The starting design was an 89-residue helical minibinder directed at the Ans operon repressor protein from Lysinibacillus. All structures and binding outcomes described here were computed, not measured.

Target sequence: MDILAQRLKKVRENIKKSKPEYTQSFVAKEIGVARTTYTAYENGTKMPPIDTLSNIAKLFDVSIDYLLGRTEKQNLTPQEEDADFQAFANNPELQKFYKELPYSKEEAVQRLRDIWEILKHEN

Starting binder sequence: SDDDEDDDDEEEEEEEFLAIVRLLILAIILLIIAIRNGDIEKIKLYLRIFKFLLKFIKEDEDDEDKKFVAEVLRALIRLAERALRELQQ

This is the structural model for those sequences.
Amino acid sequence: MDILAQRLKKVRENIKKSKPEYTQSFVAKEIGVARTTYTAYENGTKMPPIDTLSNIAKLFDVSIDYLLGRTEKQNLTPQEEDADFQAFANNPELQKFYKELPYSKEEAVQRLRDIWEILKHEN
Amino acid sequence: SDDDEDDDDEEEEEEEFLAIVRLLILAIILLIIAIRNGDIEKIKLYLRIFKFLLKFIKEDEDDEDKKFVAEVLRALIRLAERALRELQQ
């Protein structure tokens, strides 16, 4: 029924696969609401206030836009605190190399296969 | 798959997979350099990146390319973990 409610439940249950403590009670405690209130969010019978929704998004490590159904992508990339990644991405030699990489899946995978075959034989 | 919206999801999945493969090509080289230099912090960084990327590979019995990329990621994770173990002896 409610995309927010569906995504709240789906994400919590996915996290629970690796962090079994992520029950509805645990999440409610972490975000500062009663358990029955959090259960109502997952059932779609109550809408979380914006502050609460922000806390849930932070706890689940997903974007608010994903929870609200504005995008199909969860928050997939490391955050901007990764200074080494930013220096890597902005390196002019790497930008040139990125530009020369294949733009089709088939060609990119074949290039990876070729590189991997060389590495497997290096011992 | 049962509708026209699968076309949009399929395109996004292909874009994500392509980006993973392109990033992985670069990250392999960077991991090898970090191991050669004994740079523990970069090895730990690349290990986190590999584990993160592996979460986005939907392995499918019929998709040999996704199976291969997942295999490469798992091998790199093992290599990075072994290197960290050896450098910390």

The binder lay against the target's C-terminal helices. From its first helix, Val21, Leu24 and Ile25 gathered around target Leu112, Leu26 met target Phe88, Phe97 and Tyr98, and Arg22 hydrogen-bonded to the target backbone at Tyr98, Leu101 and Pro102. From its third helix, Phe68, Val72, Ala75 and Leu76 surrounded target Trp116.

## Step 1: L45H

The takeaway for L45H was that predicted binding improved. In the binder's second helix, Leu45 had only grazed target Asp84, whereas histidine rested against it, plausibly a better polar partner for a carboxylate. The pose shifted, bringing binder Leu53 onto target Phe85 and drawing Leu26 away from target Phe88. This variant became the working design.

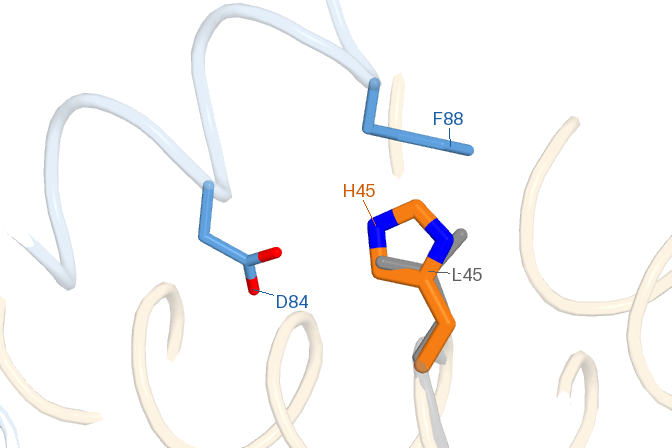
L45H near target Asp84 and Phe88, with the old binder laid onto the new pose; in close-ups, old side chains are gray, new ones orange and target residues blue. Dashes in these pictures mark polar contacts in a single prediction; the text counts only contacts that most of the models share.

## Step 2: R22Q and L23F

Introducing R22Q and L23F gave much looser predicted binding, and no reliable pose emerged. Binder Arg22 had hydrogen-bonded to the target backbone at Tyr98, Leu101 and Pro102, while Leu23 had nestled among target Phe85, Phe88, Ala89 and Tyr98. The shorter, neutral glutamine may have been unable to maintain those bonds, although the mutations were not tested separately. Both were discarded.

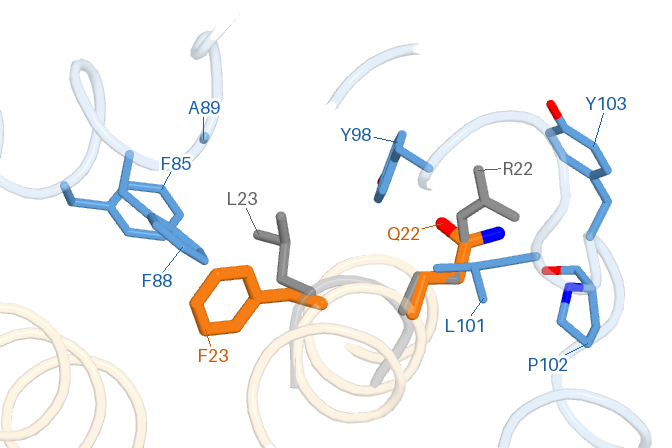
R22Q and L23F laid onto the earlier pose, near target Phe88, Tyr98, Leu101 and Pro102.

## Step 3: E14F, A27I and A75D

As a result of E14F, A27I and A75D, much predicted affinity was lost, and the binder could not be placed with confidence. Phenylalanine removed the salt bridge from binder Glu14 to target Lys105, isoleucine added bulk near target Phe88, and aspartate put a charge where Ala75 had touched target Trp116. Any of these could have contributed, and none was kept.

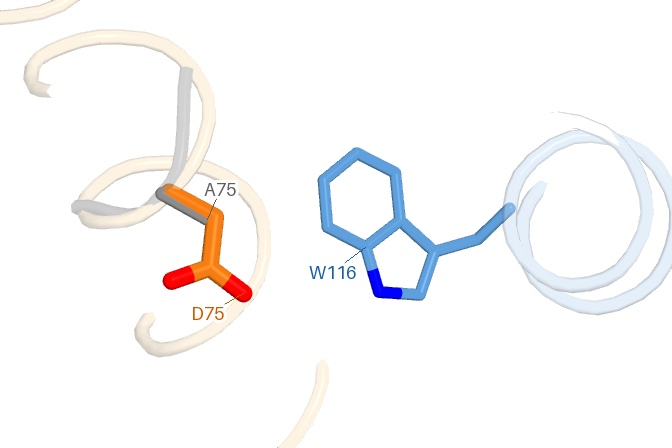
A75D laid onto the earlier pose, beside target Trp116.

## Step 4: E14A, I25E and H45L

The E14A, I25E and H45L variant was predicted to lose affinity heavily and had no dependable pose. Binder Ile25 had sat among target Leu101, Arg111, Leu112 and Ile115, a largely nonpolar site where burying glutamate was probably costly. The variant also gave up the salt bridge to target Lys105 and reversed step 1. It was dropped.

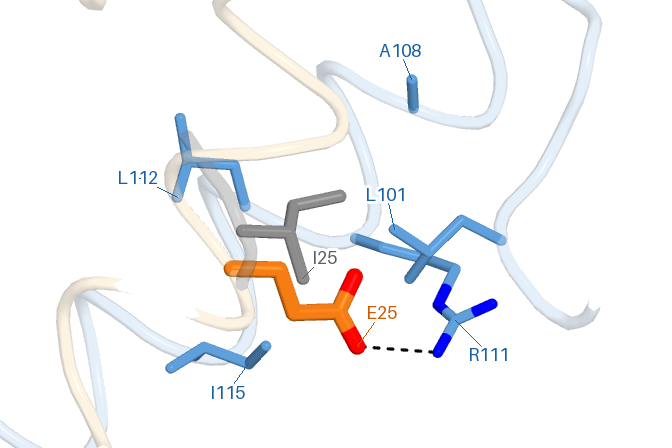
I25E with target Leu101, Ala108, Arg111, Leu112 and Ile115.

## Step 5: K55N and V69I

For K55N with V69I, modelled binding deteriorated sharply, leaving no trustworthy pose. Binder Lys55 had formed a salt bridge with target Glu81, and Val69 had just brushed target Leu112. Losing the charge or crowding the third helix may have mattered, but such modest contacts did not readily explain so large an effect. The working design stood.

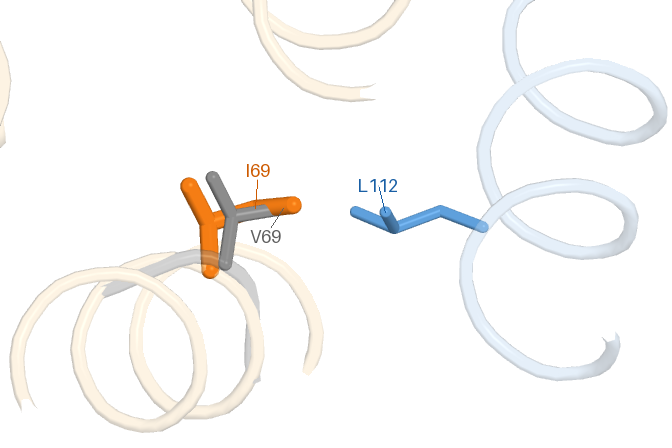
V69I laid onto the earlier pose, near target Leu112.

## Step 6: F17L

Introducing F17L left predicted binding about steady. Binder Phe17 had touched target Lys105 and Val109; the smaller leucine reached only Lys105. In a shifted pose, binder Glu14 and Leu18 settled against Lys105, perhaps compensating, while Leu53 left target Phe85. Phe17 was retained.

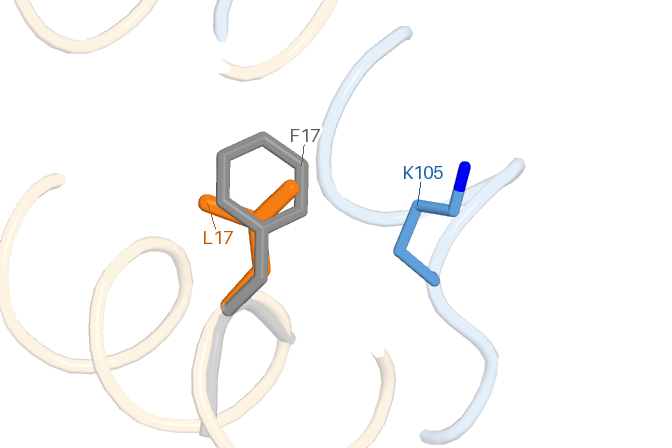
F17L beside target Lys105, with the old binder laid onto the new pose.

## Step 7: L26A and R48H

With L26A and R48H, predicted affinity was lost. Binder Leu26 had leaned on target Tyr98 and Leu101, whereas alanine only skimmed Leu94 and Tyr98. Histidine made no lasting contact in place of the salt bridge from binder Arg48 to target Asp84, and the pose moved. Both poorer nonpolar filling and the missing charge pair were plausible causes. Neither mutation was kept.

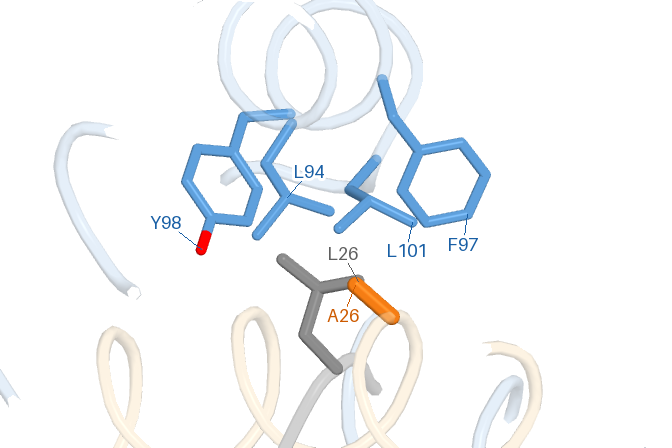
L26A with target Leu94, Phe97, Tyr98 and Leu101.

## Step 8: L26I and I28M

The L26I and I28M variant was predicted to gain affinity. Binder Ile26 kept target Tyr98 and Leu101 and added Phe88, Leu94 and Phe97. Binder Ile28 had met only target Leu119, but the longer, flexible methionine also reached Leu112, Ile115 and Trp116. Fuller coverage of these hydrophobic patches apparently outweighed contacts lost by binder Arg22 and Ile25. Both mutations entered the working design.

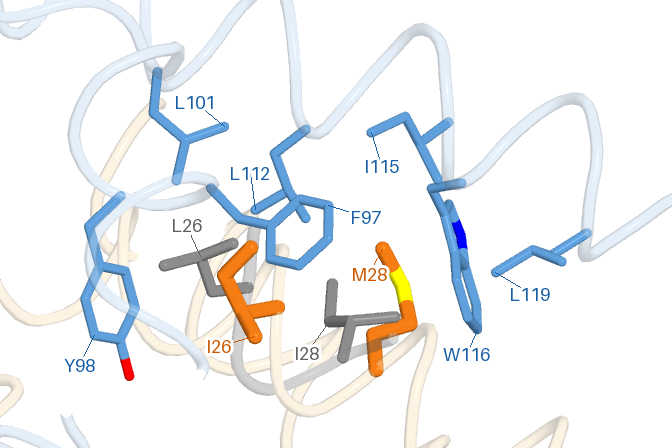
L26I and I28M with target Phe97, Tyr98, Leu101, Leu112, Ile115, Trp116 and Leu119.

## Step 9: I26D and D65S

The verdict on I26D with D65S was a steep fall in predicted binding, without a credible pose. Aspartate put a charge into the aromatic and aliphatic pocket that binder Ile26 had filled, probably at a high desolvation cost. Serine also removed the salt bridge from binder Asp65 to target Arg113. Both were rejected.

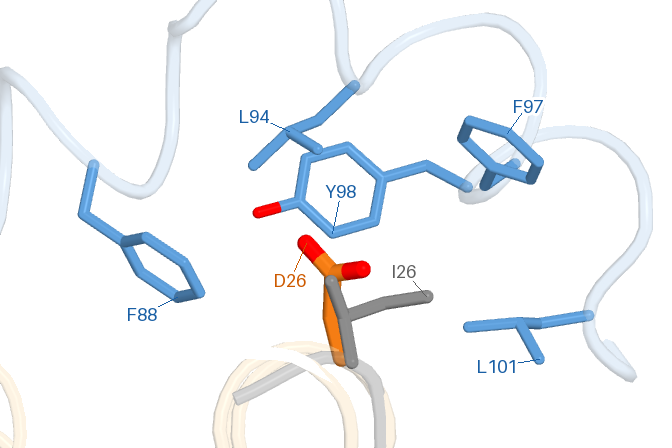
I26D laid onto the earlier pose, among target Phe88, Leu94, Phe97, Tyr98 and Leu101.

## Step 10: H45E and F52Y

When H45E and F52Y were introduced, predicted binding stayed about level. Binder Phe52 had lain against target Gln79, Asp82 and Phe85; tyrosine exchanged Gln79 for Glu81 and added a hydrogen bond to Asp82. Glutamate lost the hydrogen bond from binder His45 to target Asp84 and only grazed Phe88. The effects may have cancelled, and the working design was unchanged.

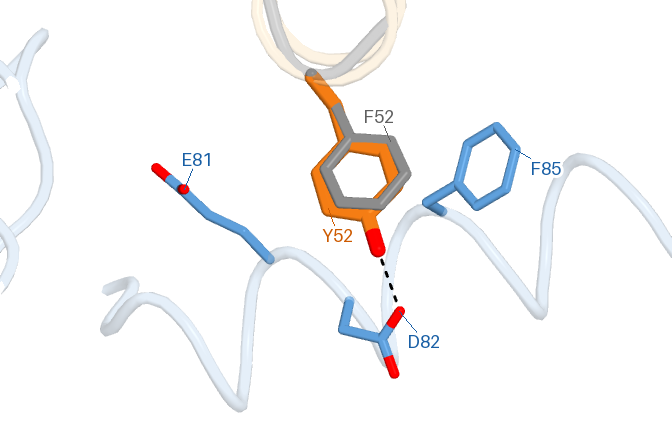
F52Y with target Glu81, Asp82 and Phe85, the old binder laid onto the new pose.

## Step 11: R48Y and F52V

As a result of R48Y and F52V, predicted affinity dropped greatly. Neither new side chain held a stable target contact, so binder Arg48's salt bridge to target Asp84 and Phe52's contacts around target Phe85 both disappeared. The pose shifted, and binder Leu23 and Ile49 left target Phe88, suggesting that the second helix had helped to position its neighbour. The pair was discarded.

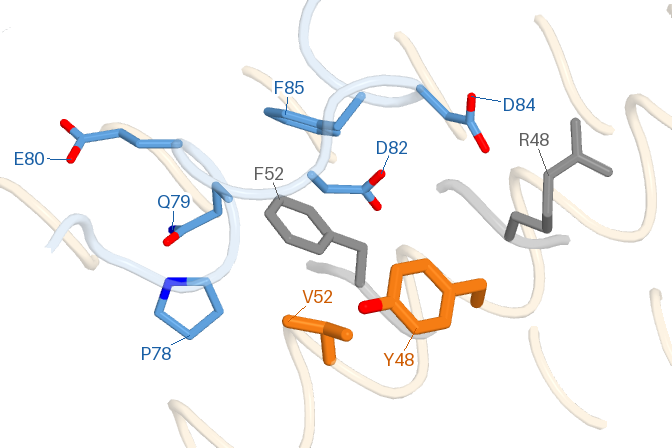
F52V and R48Y near target Gln79, Asp82, Asp84 and Phe85.

## Step 12: Y46H and R48E

The Y46H and R48E variant was expected to lose much of its affinity, and no convincing pose was found. Glutamate replaced binder Arg48 with a charge likely to repel target Asp84, while histidine offered target Phe88 a smaller, more polar ring than binder Tyr46 had. Neither was carried forward.

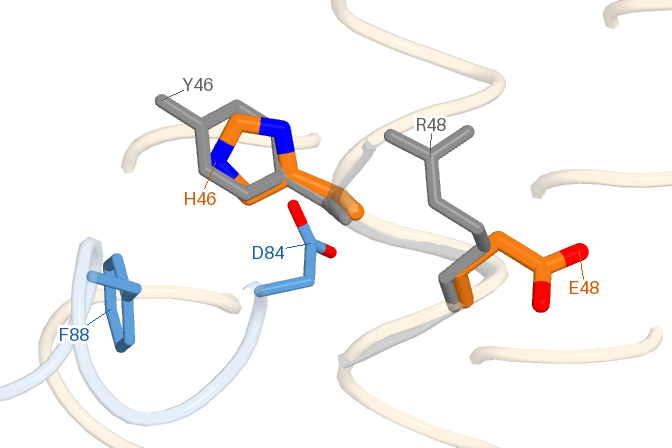
R48E and Y46H laid onto the earlier pose, near target Asp84 and Phe88.

## Step 13: V21A and I25E

For V21A with I25E, computed binding deteriorated severely. Binder Val21 had fitted against target Ala108, Val109 and Leu112, whereas alanine made only glancing contact. Binder Glu25 formed a salt bridge with target Arg111 but lost Leu112, as did Met28. The new charge pair apparently could not repay the lost hydrophobic contact, consistent with step 4. The working design stood.

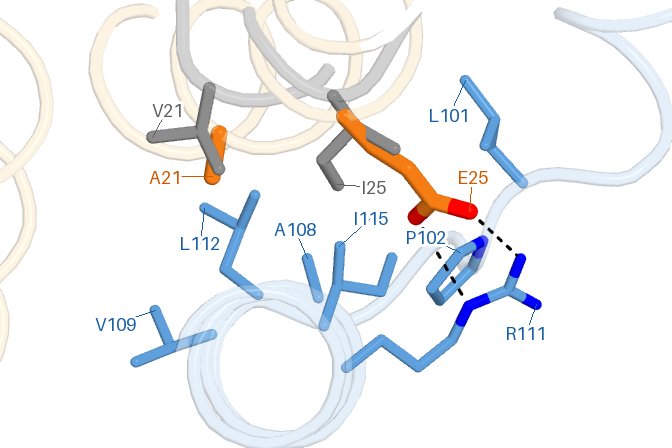
I25E and V21A with target Leu101, Ala108, Val109, Arg111, Leu112 and Ile115.

## Step 14: F17V and K55N

Introducing F17V and K55N gave essentially steady predicted binding. Like leucine earlier, valine at binder position 17 kept target Lys105 and lost Val109, while Leu18 gained contact with target Ser104 and Lys105. Binder Lys55 had no persistent contact in this working design, nor did asparagine, which may explain why its replacement was tolerated here. Neither was adopted.

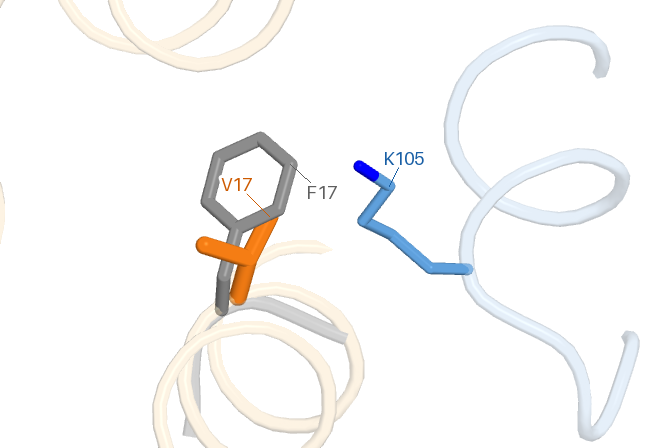
F17V beside target Lys105, with the old binder laid onto the new pose.

## Step 15: K44R and F52Y

With K44R and F52Y, predicted affinity was gained. Binder Tyr52 again met target Glu81, Asp82 and Phe85, adding the hydrogen bond to Asp82 that phenylalanine could not make. Unlike in step 10, binder His45 was preserved. Neither lysine nor arginine at position 44 held a target contact, so tyrosine was the likelier contributor, although it was not tested alone. Both joined the working design.

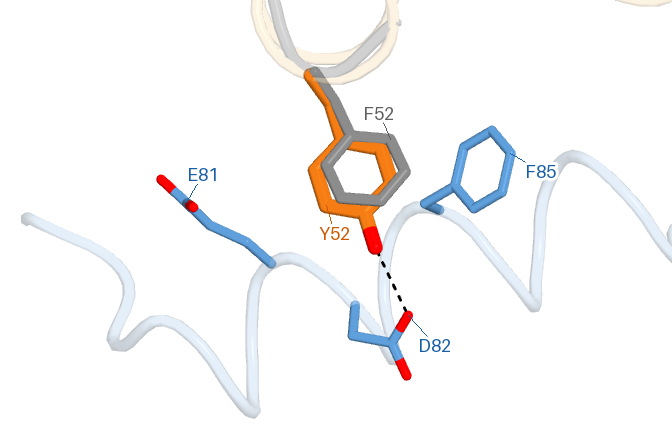
F52Y with target Glu81, Asp82 and Phe85, the old binder laid onto the new pose.

## Step 16: L23W, F56R and L79R

The L23W, F56R and L79R variant was predicted to gain affinity. Binder Trp23 kept leucine's contacts with target Phe85, Phe88, Ala89 and Tyr98, and its larger ring reached Leu94. Binder Phe56 and Leu79 had not engaged the target, but Arg56 formed a salt bridge with target Asp82, and Arg79 hydrogen-bonded to the target backbone at Glu122 and Asn123. Binder Arg36 also paired with Glu122. The individual contributions were unresolved, and all three mutations were kept.

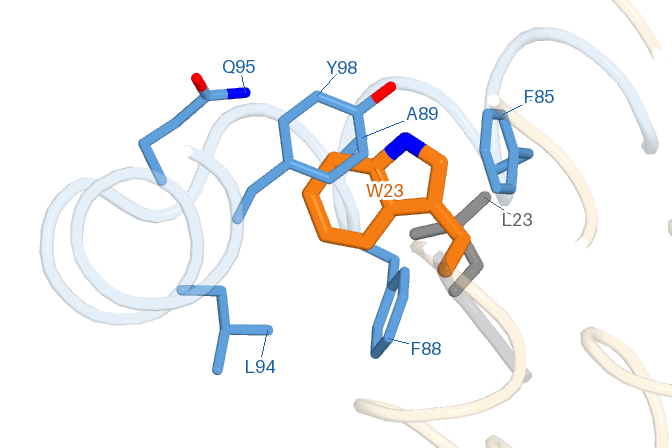
L23W among target Phe85, Phe88, Ala89, Leu94, Gln95 and Tyr98.

## Step 17: E14Y and Y52F

The takeaway for E14Y with Y52F was that predicted binding deteriorated greatly. Binder Tyr14 hydrogen-bonded to the backbone of target Lys105, a residue Glu14 had scarcely touched. However, the pose shifted, Phe52 kept none of tyrosine's contacts, and binder Trp23 left target Phe85, Ala89 and Leu94. Because Phe52 had engaged the target in earlier designs, the missing hydroxyl may not have been the whole cause. Both were discarded.

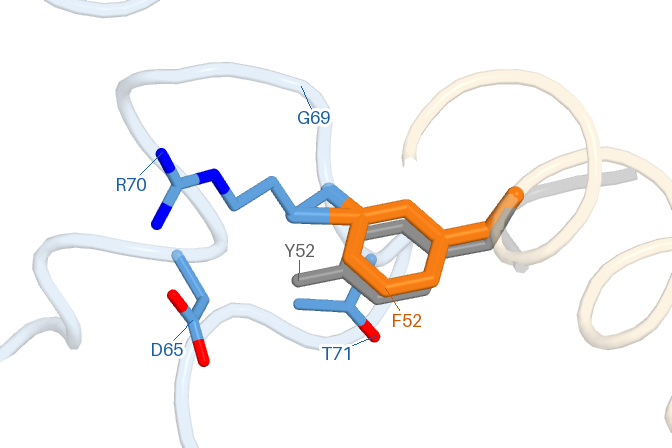
Y52F with target Asp65, Gly69, Arg70 and Thr71, the old binder laid onto the new pose.

## The final design and the target's preferences

The best design came from step 16 and carried L23W, L26I, I28M, K44R, L45H, F52Y, F56R and L79R. It was predicted to bind far better than the starting design, with a confidently modelled interface.

Final binder sequence: SDDDEDDDDEEEEEEEFLAIVRWLIIAMILLIIAIRNGDIEKIRHYLRIFKYLLKRIKEDEDDEDKKFVAEVLRALIRRAERALRELQQ

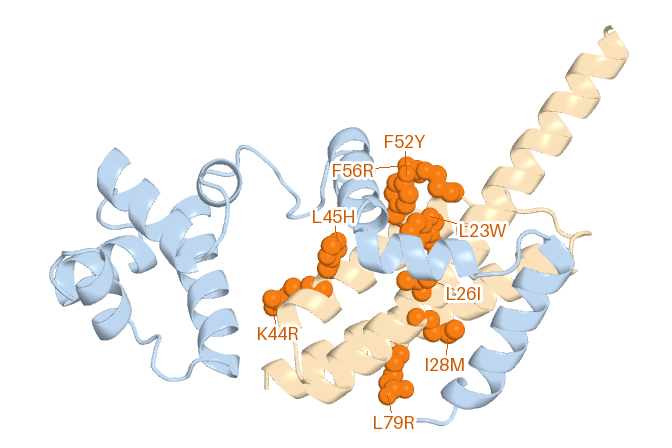
The final complex, with the target in pale blue, the binder in pale orange and side chains that differ from the start as orange spheres.

The predictions favored a well-filled hydrophobic centre: binder Val21, Ile25 and Met28 around target Leu112, and Trp23 and Ile26 against the patch containing target Phe88, Leu94 and Tyr98. The best design also retained Arg22 on the target backbone and nonpolar third-helix residues around target Trp116.

At the edges, the predictions favored positive charges and hydrogen-bond donors. Binder His45, Arg48, Tyr52 and Arg56 suited the acidic stretch from target Glu81 to Asp84, and Arg79 reached the target's C terminus. Binder position 17 tolerated smaller nonpolar residues.

The predictions disfavored variants with acidic residues at binder positions 25, 26 or 75, smaller side chains at 21, 26 or 52, or replacements for Arg22 or Arg48. Since these changes all came in combinations, the evidence was firmer for the overall pattern than for any single position.